User: Which surface of 50S ribosomal protein L7ae from Bacillota does this nanobody cover?

Target: MTSREQIGNLLGLACRARKTVCGDFAAVSHLKKRTVPMLFLARDGGDDNVEKYRRLAERKSIRVIDIFTKEELGRAVGKTQNVVVLLTDAGFARAIEKAMRAMDKGGN

Starting nanobody: QLQLVESGGGLVQAGGSLRLSCTASGSTNMMGWFRQGPGKEREFVAVINVSWGDTHYVDSVKGRFTISRDNAKNTLYLQMNSLKSEDTAVYYCAAFFGYGLFQFYWGKGTRVTVSS

A model of the two together, with the target as the first chain:
């Protein structure tokens, strides 16, 4: 099991734990009112919607994870496709951040 | 066929302890416990990252429950101490199995009843 697969599984569990916000309207509304520790953004959603979320995340210093396609993010939240998922739980975010660091170091 | 088999449930007095077990039939990298009390939705209890050992708990069980894993036995544990009547529920093991994102599986559950 790769680190990329581990990160996806953590997101799926967080969704089952009700620790995610998905959907464009819900995500924008949430970010206008409060921050989140982490945001997942589809790497193949290169449209105005993706740029909107990158700008919002930069303004709020939110960690962006962009290693998944919109089909993969959709599967995590029970949809066919999804461009954005907010992760609202610091504990899941720390677990994902650790897995991201292991993947970035390339120790294999 | 991917399987999760829980055990260790039972009747226990308030303030007592139980240890739940879950054996997975295949490789996993994420495992957790959820529970469903009478007339309630299934709720998150605890999760462990198999590779790093990092854990996360719902606030209501912090300090009382400990999730752990024996990698050699491919077995997940939930040590439940200082049990309260509100911990009464069917406890489900959850896991992602094998290769490919989001093959998410539930066990059949094990019943925990905490009497006053």
């Amino acid at each position: 099991m790769t680190s990329r697969e581990q990160i996806g599984n953590l997101l799926g569990l967080a969704c089952r734990a009700r620790k995610t916000v998905c959907g464009d309207f819900a995500a924008v509304s949430h970010l206008k009112k409060r921050t989140v520790p982490m945001l997942f953004l589809a790497r193949d959603g290169g449209d105005d919607n993706v740029e909107k979320y990158r700008r919002l995340a930069e303004r709020k210093s939110i960690r962006v994870i962009d290693i998944f396609t919109k089909e993969e993010l959709g599967r995590a939240v029970g949809k066919t496709q999804n461009v954005v998922v907010l992760l609202t739980d610091a504990g899941f975010a720390r677990a994902i951040e650790k897995a991201m660091r292991a993947m970035d170091k390339g120790g294999n | 066929q991917l399987q999760l088999v829980e055990s260790g449930g039972g009747l226990v007095q308030a303030g007592g302890s139980l240890r739940l077990s879950c054996t997975a039939s295949g490789s996993t990298n994420m495992m957790g416990w959820f529970r469903q009390g009478p007339g309630k939705e299934r709720e998150f209890v605890a999760v462990i990252n198999v590779s790093w050992g990092d854990t996360h708990y719902v606030d209501s069980v912090k300090g009382r429950f400990t999730i752990s894993r024996d990698n050699a036995k491919n077995t997940l544990y939930l040590q439940m101490n200082s049990l309260k009547s509100e911990d009464t529920a069917v406890y489900y093991c959850a896991a992602f199995f094998g290769y490919g994102l989001f093959q998410f599986y539930w066990g059949k559950g094990t019943r925990v009843t905490v009497s006053s």

Reply: It covers a mostly helical face, where target residues L10, L13, A17 and F92 form a nonpolar patch bordered by charged residues such as E5, R18, E72 and K98. Numbering runs sequentially along each chain, without an antibody scheme. Every structure here, and every gain, loss or unchanged result, is computed rather than measured. Each round's replacements go into the parent sequence, the best design up to that point.

User: What happens with H56->F, F96->H and F102->M in the binder?

Reply: H56 hydrogen-bonds to target D89 and rests on G91 and F92. F96 covers target N9, G12 and L13, while F102 sits among target G8, E72, R75 and A76. The variant ranks lower. Its placement is too uncertain to read contacts from, and no single replacement can be blamed.

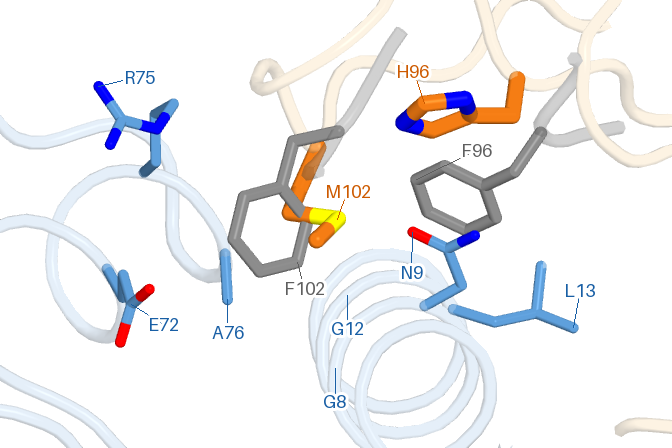
F102->M and F96->H near target G8, L13 and R75, with old side chains gray, new ones orange and target residues blue. Dashes in these pictures mark polar contacts in a single prediction; the text goes by what most predictions agree on, which may be fewer bonds.

User: How about S51->N, L101->E and F102->V?

Reply: S51 hydrogen-bonds to target Q6, L101 lies against target E5, F68 and E72, and F102 occupies its site by target A76. Predicted affinity decreases sharply. No reliable pose emerges, though a glutamate might be repelled by the two target glutamates, and valine may be too small to replace a ring.

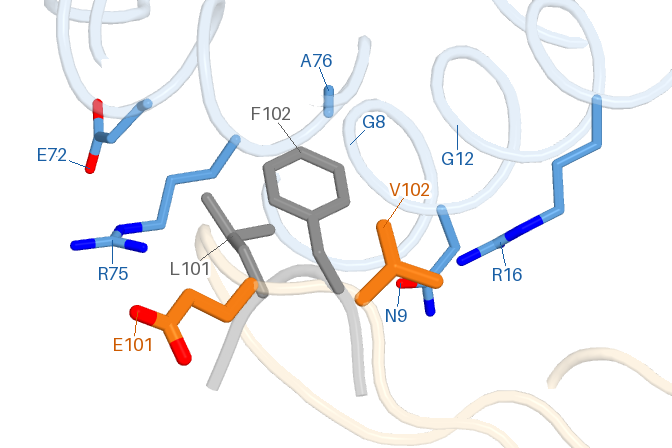
F102->V and L101->E beside target G8, E72, R75 and A76.

User: And Y99->G with F104->L?

Reply: Y99 only grazes target E5, and F104 leans on target L13 and R16. This pair ranks higher and becomes the parent sequence. G99 has no lasting contact, while L104 keeps both partners. Leucine may be enough for that surface, or glycine may let the loop settle, but the round cannot separate these ideas.

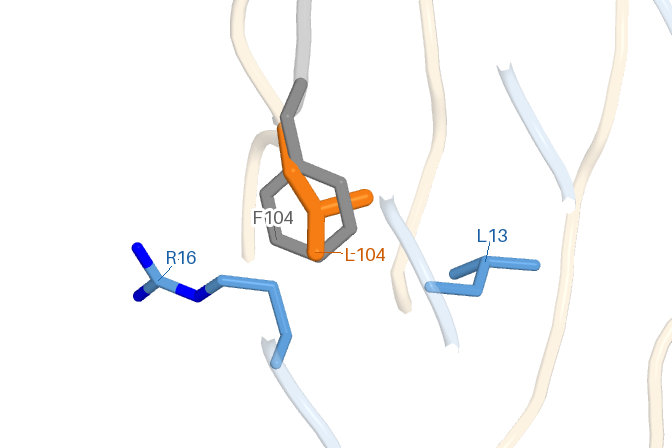
F104->L next to target L13 and R16.

User: What do H56->T, F96->V and G99->N do?

Reply: H56 now rests on target G91 and F92 and hydrogen-bonds to the F92 backbone. F96 spans target N9, G12 and L13, and G99 has no steady partner. Predicted affinity decreases. T56 reaches only target G91, V96 only target N9, and N99 stays free. Binder N29 also loses its bond to target N9, and binder V47 leaves target L13. The shorter branched side chains probably cover the helices less well.

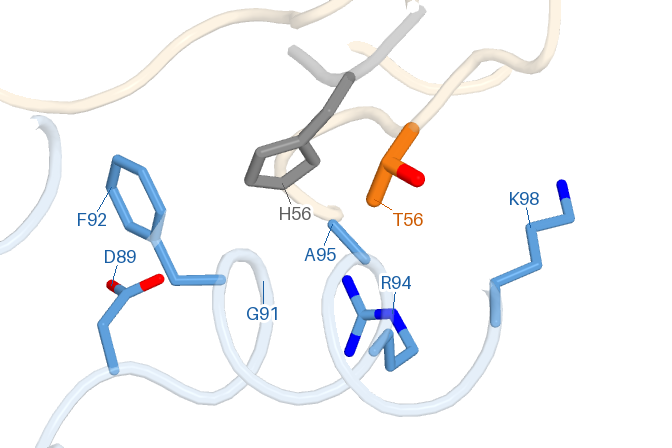
H56->T with target D89, G91, F92 and A95.

User: What about H56->V alone?

Reply: The histidine has the same packing on target G91 and F92, plus the backbone bond. The ranking is about level, so the parent sequence stays. V56 touches both residues without that bond, and binder L104 slips off target L13. This suggests the hydrogen bond is dispensable as long as the packing survives.

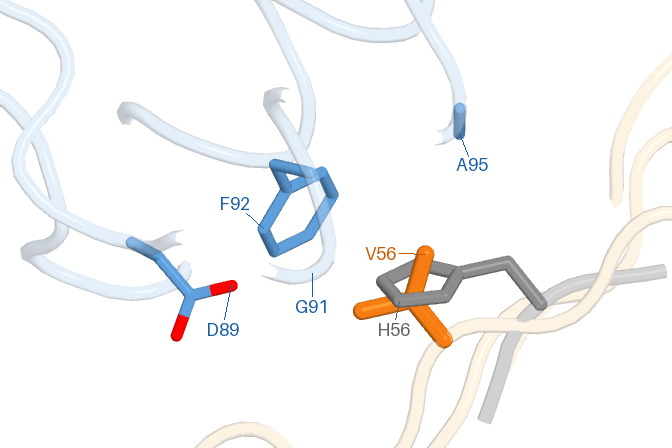
H56->V against target G91 and F92, with D89 and A95.

User: How do G100->A and L101->F fare?

Reply: G100 brushes target N9, and L101 touches target E72. Predicted affinity is essentially unchanged, and neither replacement is kept. F101 reaches target E5, F68 and E72, A100 has no stable contact, and binder H56 loses its bond to the target F92 backbone. Touching more residues need not mean a better design.

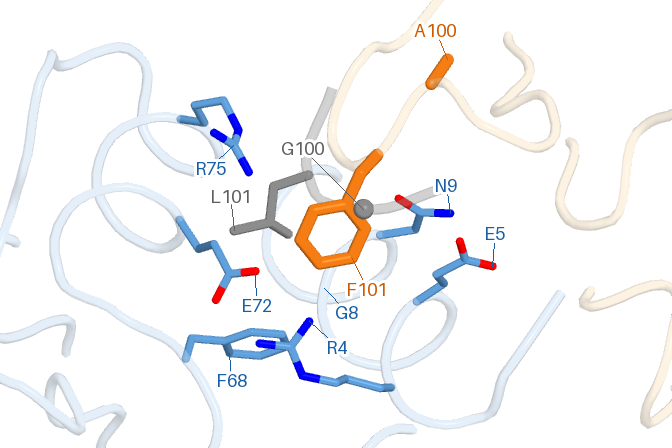
L101->F and G100->A near target E5, N9, F68 and E72.

User: What does W52->D do?

Reply: W52 lies against target Q6 and A102. Predicted affinity increases, and D52 joins the parent sequence. The aspartate trades that packing for a salt bridge to target K98. Since this is a lone replacement, the gain belongs to it, probably because a negative charge suits the lysine's surroundings better than a bulky ring does.

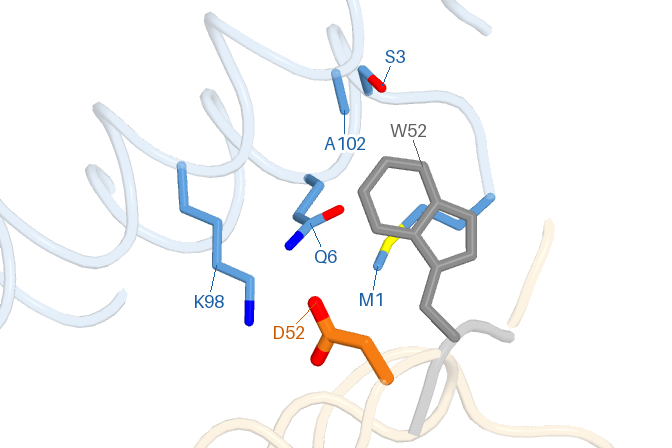
W52->D among target Q6, K98 and A102.

User: And N49->W, T55->F and F102->L together?

Reply: N49 hydrogen-bonds to target Q6, and T55 has no regular partner. F102 nestles against target G8, E72, R75 and A76, with a backbone hydrogen bond to N9. The variant ranks far lower. It cannot be placed with confidence, so a lost bond at position 49 or a poorer fit at 102 remains conjecture.

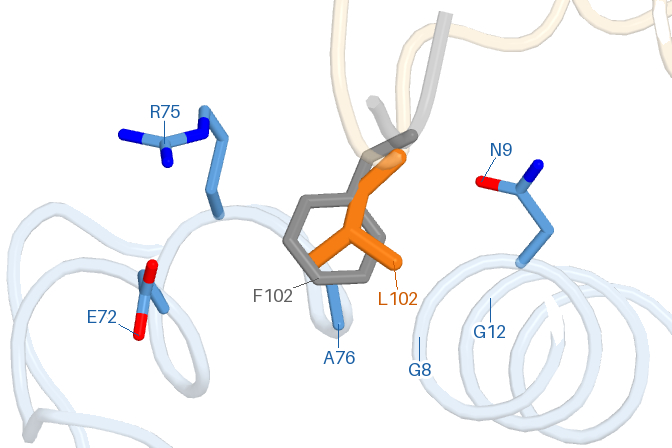
F102->L beside target G8, N9, E72, R75 and A76.

User: What follows from D54->V?

Reply: In this parent sequence, D54 makes only glancing contact with target K98. The replacement ranks lower. V54 skims target Q6, binder M30 leaves target L10 and L13, and both M30 and binder N49 meet target M1. The acid may help position the binder near K98, doing more than its light contact suggests.

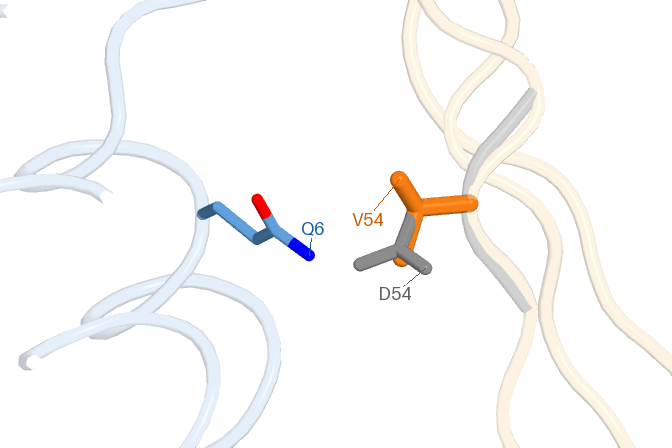
D54->V near target Q6, with the old binder laid onto the new pose.

User: How about F96->V with F102->Y?

Reply: F96 touches target N9 and L13, and F102 has its packing on target G8, E72, R75 and A76 and its backbone bond to N9. Here predicted affinity decreases. V96 keeps both partners, but Y102 retains only target A76. The added hydroxyl may not fit, although valine at 96 could contribute too.

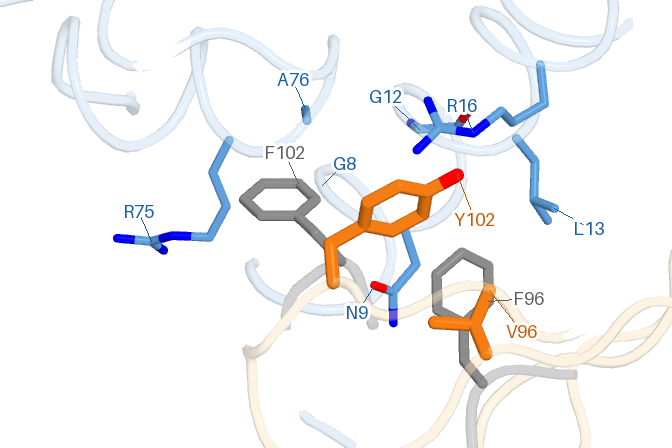
F102->Y and F96->V with target N9, L13, R75 and A76.

User: What happens with F96->M, F97->A and G98->S?

Reply: F96 rests on target N9 and L13, while F97 and G98 make no sustained contact. The variant ranks far higher, and all three replacements enter the parent sequence. M96 covers target N9, G12 and L13, A97 grazes N9, and S98 stays free. Binder M30 gains target Q6 and binder G100 gains a backbone bond to target E5, while binder V47 and L104 lose target L13. Flexible methionine may follow the helix more closely, or its neighbours may reshape the loop, so the credit goes to the set.

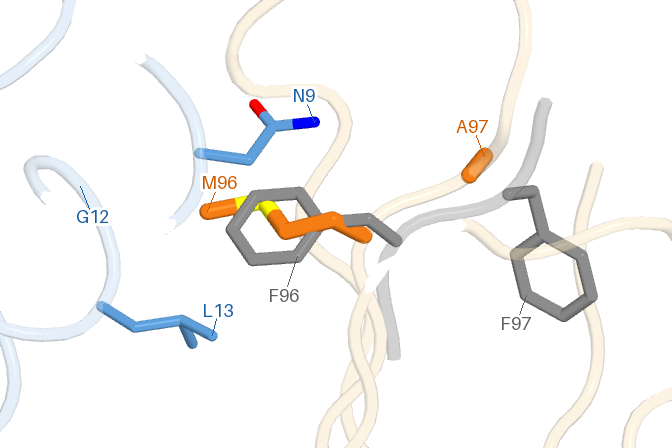
F96->M and F97->A by target N9, G12 and L13.

User: And S98->L with L101->F?

Reply: S98 has no steady partner, and L101 sits against target E5 and E72. Predicted affinity decreases steeply. L98 remains unengaged, and F101 touches target E5 and G8. Binder M30 and S51 lose target Q6 and binder M96 loses target G12, although binder L104 regains target L13. Because F101 is tolerated in an earlier pair, the cause may be L98, or a changed loop that no longer accommodates the ring.

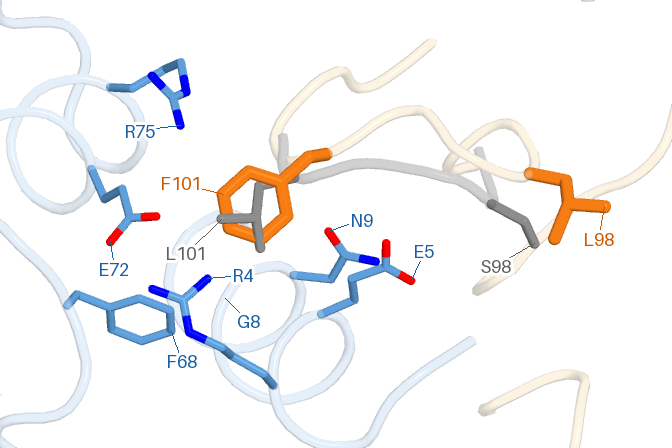
L101->F and S98->L near target E5, G8, F68 and E72.

User: What does F102->I do by itself?

Reply: F102 still contacts target G8, E72, R75 and A76 and bonds through the backbone to N9. This one replacement ranks far lower. I102 keeps only target G8 and A76. Farther away, binder M30 and S51 lose target Q6 and binder D52 loses its salt bridge, while binder V47 regains target L13. The flat ring seems to fill a space between helices that branched isoleucine cannot, steadying the whole interface.

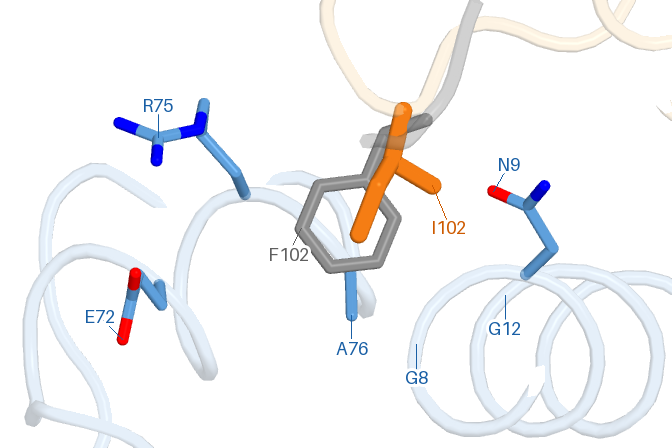
F102->I among target G8, E72, R75 and A76.

User: How do D52->G, D54->G and L101->Y fare?

Reply: Both aspartates form salt bridges with target K98, and L101 lies on target E5 and E72. There is a large decrease in predicted affinity. No dependable pose is available. Removing both acids plausibly costs the attraction to K98, but the tyrosine or added backbone flexibility may also matter.

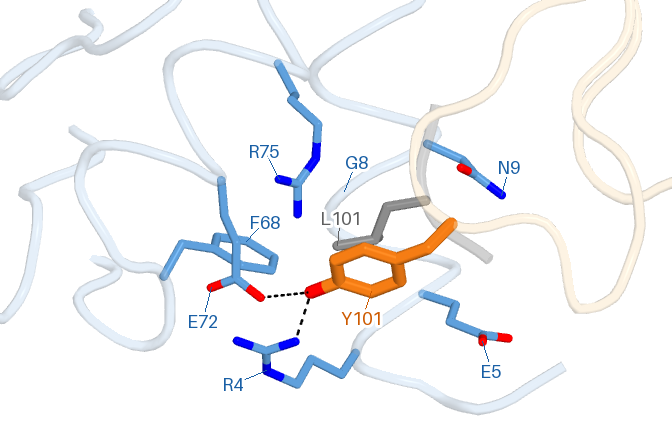
L101->Y beside target E5, F68 and E72.

User: What about N49->Q, S51->T and H56->N?

Reply: N49 and S51 both hydrogen-bond to target Q6, and H56 bonds to target D89 while covering G91 and F92. The trio ranks much lower. Q49 still bonds to target Q6, but T51 moves to target M1 and N56 keeps only target G91. The bonds from binder N29 to target N9 and binder G100 to target E5 vanish, and binder M30 shifts from target Q6 to N9. Even conservative replacements may together upset closely spaced polar contacts.

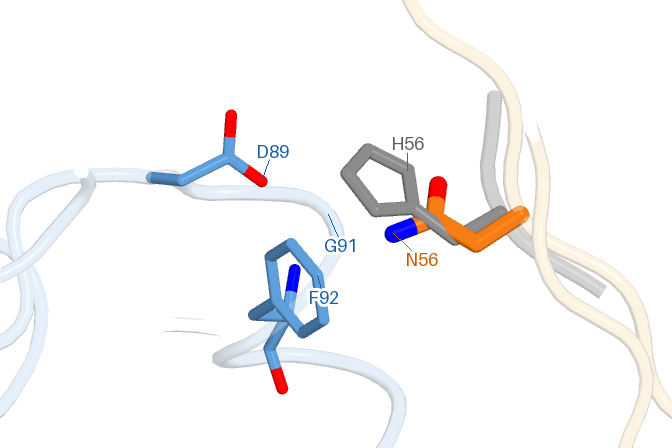
H56->N with target D89, G91 and F92.

User: And N29->H, S51->T and G99->L?

Reply: N29 hydrogen-bonds to target N9, S51 does so to target Q6, and G99 just brushes target E5. Predicted affinity decreases greatly. The pose is too uncertain for contacts to explain why. Larger side chains might disrupt those bonds or restrict the loop.

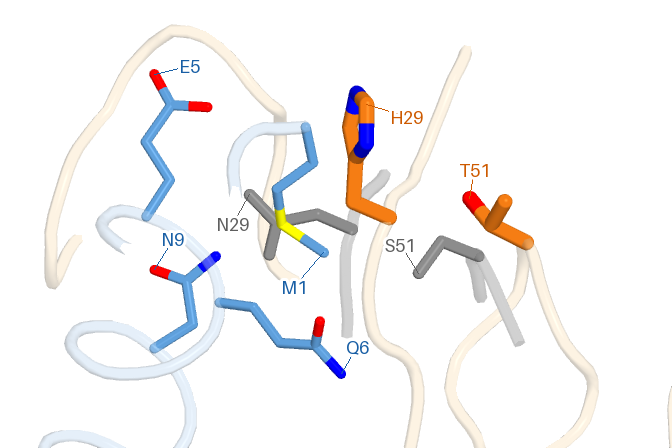
N29->H and S51->T near target M1, E5, Q6 and N9.

User: Which design is best overall?

Reply: The best carries W52->D, F96->M, F97->A, G98->S, Y99->G and F104->L. It ranks far higher than the start, and its interface is predicted with confidence.

Its sequence is: QLQLVESGGGLVQAGGSLRLSCTASGSTNMMGWFRQGPGKEREFVAVINVSDGDTHYVDSVKGRFTISRDNAKNTLYLQMNSLKSEDTAVYYCAAMASGGLFQLYWGKGTRVTVSS

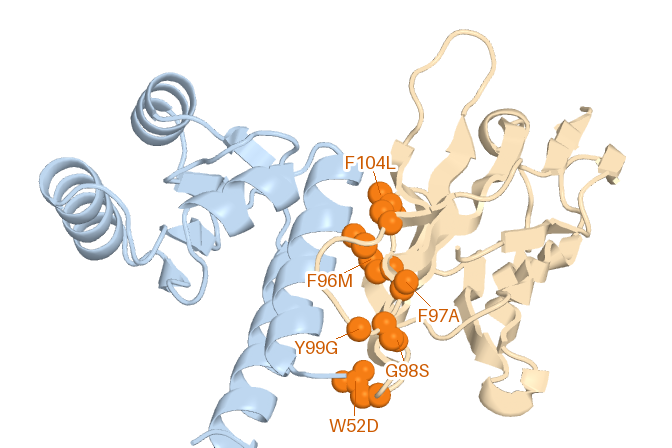
The whole final complex, with the target pale blue, the binder pale orange and side chains that differ from the start as orange spheres.

User: What does this target want from a binder?

Reply: The predictions favor a nonpolar centre with well-matched polar edges. Binder position 102 prefers phenylalanine against target G8, E72, R75 and A76. Every variant that changes it ranks lower, though only isoleucine is tested alone. Binder M30, F34, F44 and M96 cover the patch around target L13, A17 and F92, with M96 favored in the company of small residues at 97 to 99. Leucine serves at binder positions 101 and 104, and position 56 accepts histidine or valine, both of which reach target G91 and F92.

At the edges, the predictions favor aspartates at binder 52 and 54 facing target K98, and the model pairs binder E41 with target R18. Short polar side chains supply hydrogen bonds, from binder N29 to target N9 and from binder N49 and S51 to target Q6. The predictions argue against replacing F102 or removing the acids near K98. On the weaker evidence of combined replacements, they also disfavor enlarging those short polar residues, placing valine at 96 or glutamate at 101, and adding bulk at 98 or 99.